Design review of a minibinder against a Propionibacteriaceae carboxylate–amine ligase

The binder covers a surface of the ligase that runs from a patch of strands and loops across to a group of helices, mixing aromatic and aliphatic side chains with several acidic ones. The binder has 65 residues in three helices. Its first helix lies over the strands and loops, while its third meets the target's helices and a neighboring loop.

Target sequence: MQFAPLDGLRDPAVVIGFSGWNDAGNAASDLLRHLMDSYPGTDAGIIDDERYWDYQQTRPMLHRTADGAWVEWPALRLRAVHHPDRDIIVVLGPEPNLLWRQFSMDLVDRIKKIDPEIVVFLGAMLSDTPHTRPLPVGVYTSDPAVERKYNMDANDYTGPTGMIGVAGQLMLHERIPAASLWVSVPHYVSSPPNPKAQDALLTELEGILHVKIQHAELPAEADKWTLAVDQLSAQDPDIAEYIGQLEEARDTEEVEGATGDTIAAELEKFLRRRQGDDQPNGN

Starting binder sequence: MRKLTFQEQMELHEFYKLIIEAVENGDDELLEELIEEMVDELGFDKEFFNKETFKFIIKLINSNL

In silico complex, binder last:
């Protein structure tokens, strides 16, 4: 027994965030940092095999202090967060660039040793949601047992997928209960940080894990973020009108539901024209 | 417009990621093609959804936030 950080976990759950393409505004990764900062924790492992990354694409970070310098390499890090009511294993790092199948198997092997009640993937997507409305959080699973137990929506996605999709399917195959949370953020506010999105994800995560997690400064930071976007958008009447149209469309959707049966088909046609006929069928 | 399915939300997310990359890379040709698709096939208003508007809104808000 060289490492024992996974022994004696109290009712563990796992929460996973991959920085990058499916982490709009860094909402998922910054929420996971918030969790790790809010409670005591212990290191629970690392996946850092250099074959998983292309360092020109996912660059190492050079750190420098008065005492010297060191390089931080890309890695997926596991940390046990010791919440008063249960342990929450936080898994955070960049998506790998290479060897996704082996990477996913390595991750799943570690998750099996934890034997968690549930694995929750966090994601954030760009959307037509205006910053002036609550940011929706969707809760999805591909596992029918999880769908029934937690009353979640089915994830029937078909198409090009990221690491959340790949790892989620492997967990289903290995009979590990898993789900994903996806916050919708305004497409016009894509730069981090997004504390409103973080706070929205946190609220839904509390419900799934049946714990209360301190929100700390997130609600106040969300209000500051909303006000800042309000002030910028109000300076240009065309932008203010554009946002007003998003607000109206959102408000109509809540009343009558909308029809959008062609979005997937049109995007697929566009991608096929630009990238050729070998694009995987996404619809 | 009705509430989008998860499939539609992910595909719209991919669309917006491509638009942001086109703006950041200065790829005006790709940006114009993406906007034409949004206007012509998805019904967005051409007076708001044009190359100059997207460059302006993305840069104004993200650079000053």

All structures and binding outcomes here are computed rather than measured, and may be mistaken. Each variant makes substitutions in the baseline, meaning the best binder so far, and is compared with it.

1. With Q7S/F56K, the binder likely ranks above the starting baseline. On the third helix, F56 originally rests against target D236 and I239, placing a nonpolar ring beside a carboxylate. Lysine keeps both contacts and adds salt bridges to target D236 and D238. On the first helix, S7 still touches target Y157 but loses glutamine's hydrogen bond to the target backbone at T158. Better charge pairing is a plausible source of the gain, though the two substitutions are not separated. Both enter the baseline.

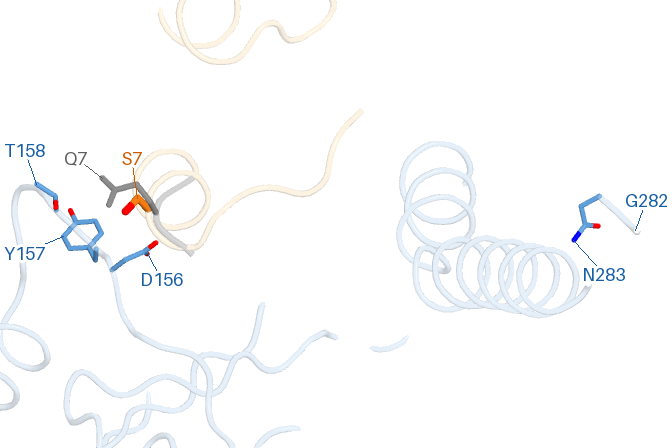
Q7S beside target D156, Y157 and T158, with the old side chain gray, the new one orange and target residues blue. Dashes in these pictures mark polar contacts in a single prediction; the text goes by what most predictions agree on, which may be fewer bonds.

2. Consider Q9R/K17H/F49Y, which is predicted to improve binding. In the first helix, R9 stays against target M125 and reaches target Y140 and S184 with hydrogen bonds. Binder H17 keeps lysine's contacts with target W21 and L126 and adds a hydrogen bond to the W21 backbone. In the loop before the third helix, F49 only grazes the target, whereas tyrosine lies against target D128 and hydrogen-bonds to it. Each substitution adds a polar contact, so none can take sole credit. All three are carried forward.

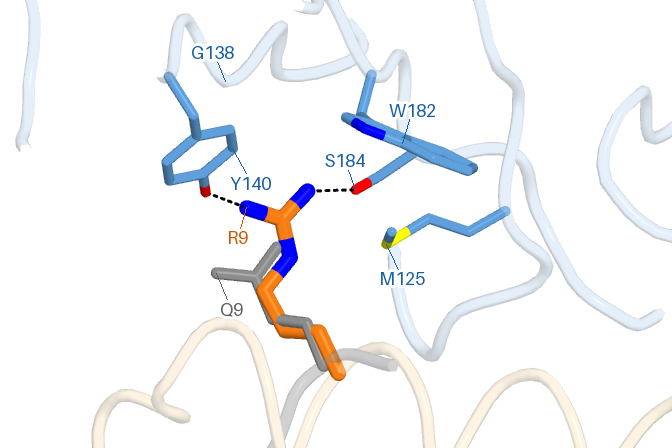
Q9R with target M125, Y140, W182 and S184.

3. M10Q/T53L is modelled as unfavorable for binding the target. Binder M10, on the first helix, sits against target M125 and W182, while the more polar glutamine leaves W182 and makes only glancing contact with target M125 and Y157. On the third helix, L53 keeps threonine's contact with target Y242 and extends to D238 and I239. The lost nonpolar packing at position 10 may outweigh that extra reach. The baseline stays as it is.

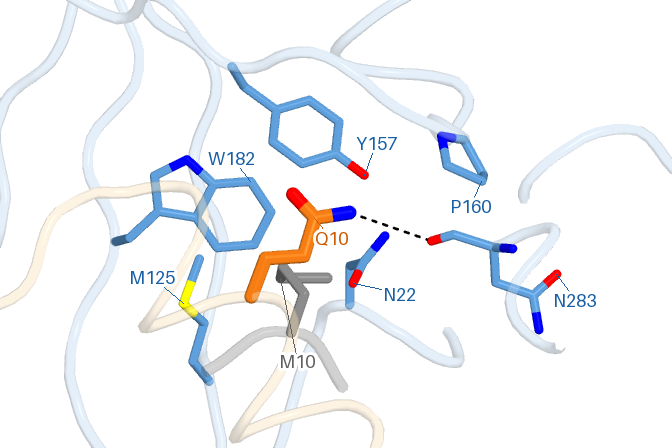
M10Q with target M125, Y157 and W182.

4. L12N/Y16F/I61A probably impairs binding, and by a large margin. On the first helix, N12 trades leucine's faint contacts for packing and a backbone hydrogen bond at target A264. Binder F16 keeps tyrosine's neighbors but has no hydroxyl to offer target D128. On the third helix, A61 loses isoleucine's contacts with target V189, V229 and L232, though it still touches target Y188 and gains backbone hydrogen bonds. The binder also shifts position. An underfilled hydrophobic site and the missing D128 bond are both plausible causes, and the variant is dropped.

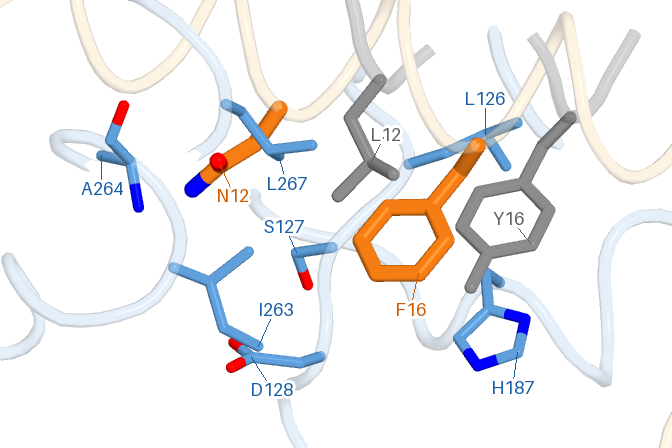
Y16F and L12N with target L126, S127, D128, H187 and A264.

5. For the M10Q/I57K variant, predicted affinity falls far below the baseline. Binder I57, on the third helix, nestles among target Y188, I239, Y242 and I243. Lysine forms hydrogen bonds to target H187 and Y242, but loses I243 and brings a charge into a largely nonpolar site. Binder Q10 again gives up methionine's packing, touching target Y157 instead, and the binding pose moves. The drop exceeds that of variant 3, which shares M10Q, suggesting a cost for burying lysine. Neither substitution is kept.

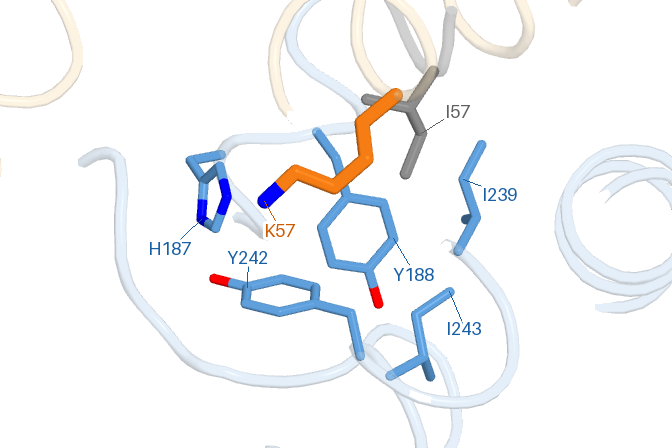
I57K among target H187, Y188, I239, Y242 and I243.

6. With T53I/F54H, the binder likely ranks alongside the baseline. Both positions are on the third helix. I53 touches target Y242 as threonine does, and H54 keeps phenylalanine's contact with target H187 while losing Y242. These positions appear to tolerate some change in polarity, and the baseline is unchanged.

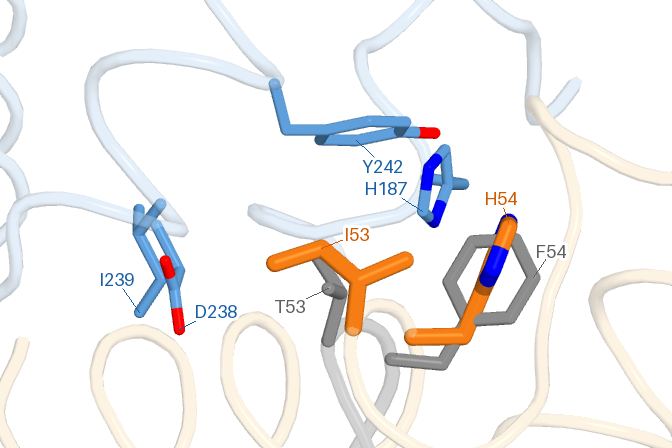
F54H and T53I near target H187, I239 and Y242.

7. Consider M1V/H17I/I57V, which is expected to leave binding about the same. At the binder's N-terminus, valine keeps contact with target A249 and adds E253. Binder I17 still touches target W21 but loses the backbone hydrogen bond and the L126 contact. Binder V57 no longer reaches target I243, yet retains Y188, I239 and Y242. A slightly smaller branched, nonpolar side chain seems adequate there. None of the three is adopted.

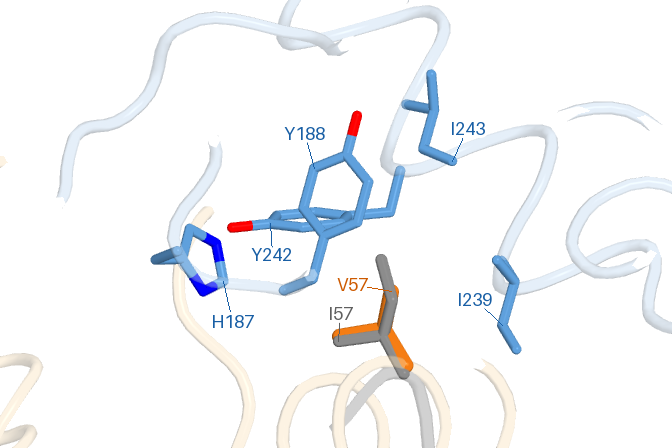
I57V among target Y188, I239, Y242 and I243.

8. H13S/T53L has no clear computed effect on binding the target. Binder H13, midway along the first helix, contacts target W21 and M125 and hydrogen-bonds to N22 and to the backbones of W21 and L126. Serine keeps only the L126 bond, while lying against M125 and L126. Binder L53 adds target I239 to the Y242 contact. That T53L is tolerated here points toward M10Q as the liability in variant 3. The baseline holds.

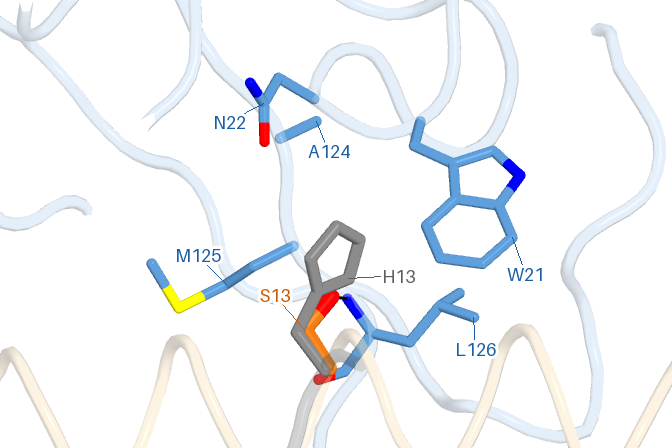
H13S with target W21, N22, M125 and L126.

9. H13S/E14M probably makes little difference to binding. Binder S13 behaves as before. Next to it, E14 rests on target W21 and hydrogen-bonds to it, whereas methionine scarcely reaches that ring. Binder L18 now contacts W21 and may compensate in part. The E14 hydrogen bond appears dispensable, and the variant is not carried forward.

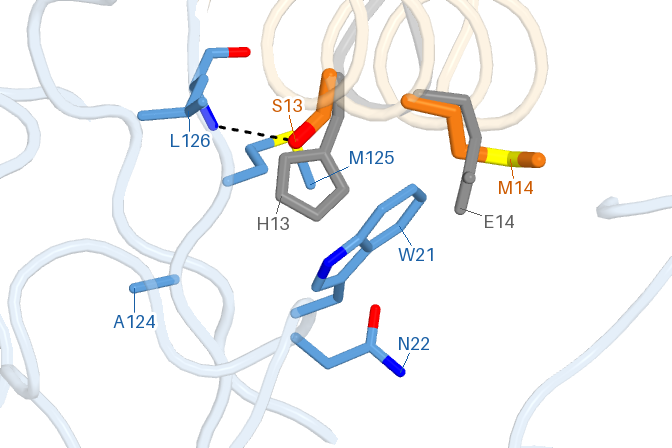
H13S and E14M with target W21, N22, M125 and L126.

10. For the H13S/F48Y variant, predicted affinity stays roughly level with the baseline. Binder S13 again holds the target backbone at L126. In the loop before the third helix, F48 lies against target Y242, Q245 and L246, and tyrosine retains only Q245. The thinner packing carries no evident penalty, which the contacts alone do not explain. The baseline is retained.

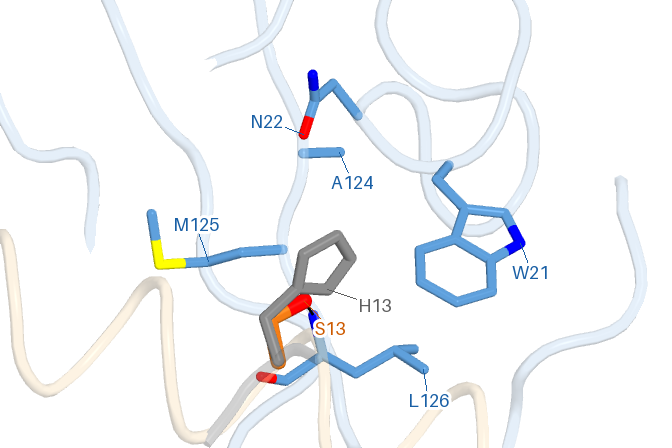
H13S beside target W21, N22 and the stretch from A124 to L126.

11. With L18I/Y49L/L65R, the binder likely ranks far below the baseline. Position 18, on the first helix, has only marginal target contact with either side chain. Binder L49 touches target Y242 but gives up tyrosine's packing and hydrogen bond at D128. At the binder's C-terminus, L65 covers target A228, V229 and L232, and arginine leaves that nonpolar patch for target S191. Either loss could account for much of the drop, and the variant is set aside.

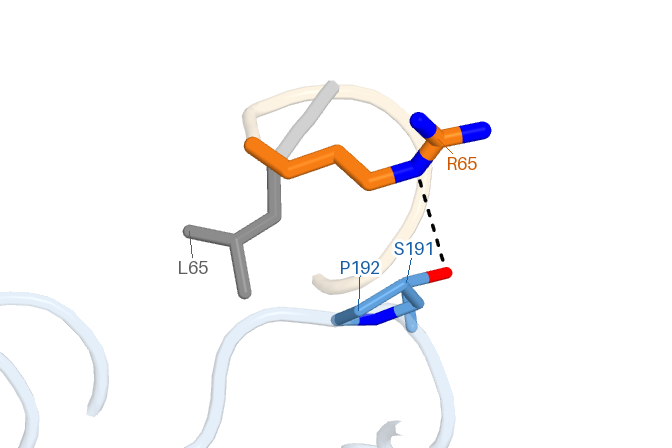
L65R near target S191 and P192, with the old binder overlaid on the new pose.

12. Consider H17K/E32K/I57M, which is predicted to worsen binding. Binder K17 stays against target W21 and L126 but lacks histidine's hydrogen bond. Position 32, on the second helix, has no persistent target contact before or after. Binder M57 loses target I243, and nearby binder I61 loses target V229. Since valine also misses I243 without apparent harm, methionine's longer, flexible shape is a likelier problem than that contact alone, though the other substitutions may contribute. None is kept.

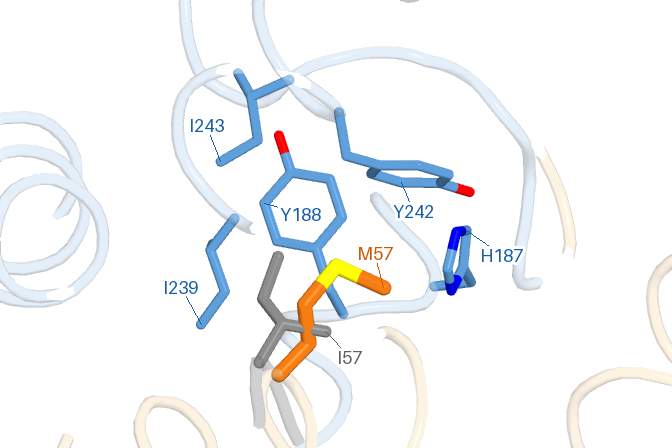
I57M among target Y188, I239, Y242 and I243.

13. R9K/H13S/H17K is modelled as roughly neutral for binding the target. Binder K9 keeps target M125 but loses arginine's hydrogen bonds to Y140 and S184. Binder S13 retains the bond to target L126, and K17 this time bonds to the target backbone at W21 while losing L126. Two substitutions from variant 2 are thus replaced at little cost, which hints at a role for Y49 without isolating it. H17K also becomes a weaker suspect in variant 12. The baseline stands.

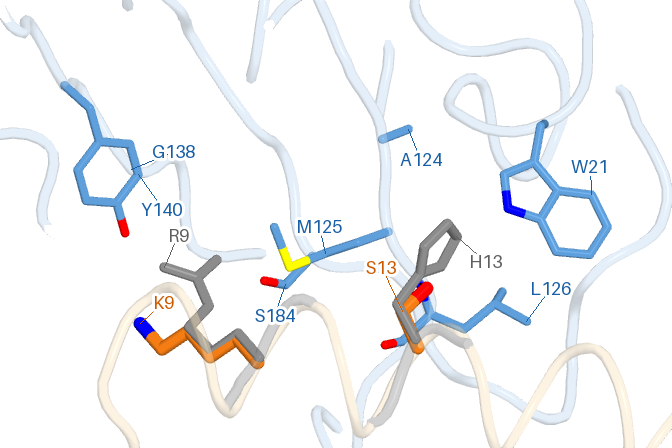
H13S and R9K with target W21, M125, L126, Y140 and S184.

14. H13Q/Y16E probably impairs binding severely. Binder Q13 keeps target M125 and the L126 backbone bond, much as the tolerated serine does. Binder Y16 spans target L126, S127, D128 and H187 and hydrogen-bonds to D128. Glutamate bonds to the S127 backbone instead and loses D128 altogether. Removing the ring and placing a negative charge near that aspartate is the likelier cause, although the substitutions are not tested apart. The variant is dropped.

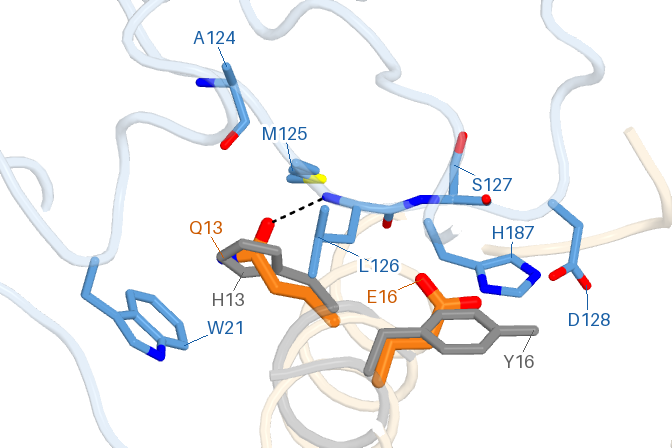
Y16E and H13Q with target M125, L126, S127, D128 and H187.

The best design overall is variant 2, which carries Q7S/Q9R/K17H/F49Y/F56K relative to the start. It is predicted to bind far better than the starting binder, and its interface is modelled with confidence.

Final binder sequence: MRKLTFSERMELHEFYHLIIEAVENGDDELLEELIEEMVDELGFDKEFYNKETFKKIIKLINSNL

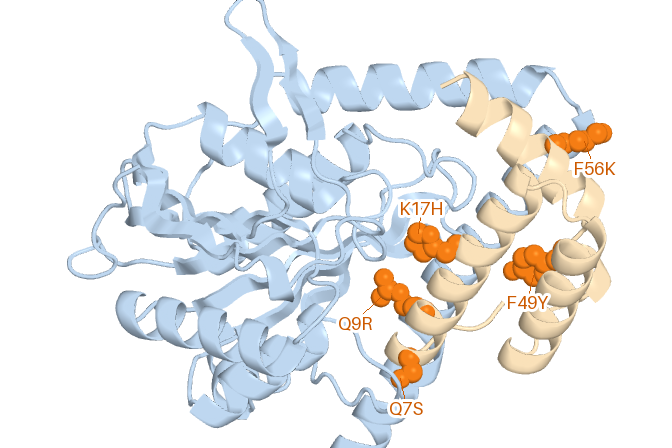
The final complex, with the target pale blue, the binder pale orange and side chains that differ from the start shown as orange spheres.

The predictions favor a binder that meets the target's helices with branched, nonpolar side chains: isoleucine or valine at 57 against target Y188, I239 and Y242, and I61 and L65 against target V229 and L232. They also favor lysine at 56 beside target D236 and D238, tyrosines at 16 and 49 hydrogen-bonding to target D128, and methionine at 10 against target M125 and W182. Binder F6 shares that last patch but is never varied. These preferences are inferred from substitutions made in combination.

Binder positions 9, 13, 14, 17, 48, 53 and 54 appear more forgiving, and several of their hydrogen bonds can go with little predicted cost. The changes to avoid are those recurring around the main contact patches in poorly ranked variants: glutamine at 10, phenylalanine or glutamate at 16, leucine at 49, lysine or methionine at 57, alanine at 61 and arginine at 65.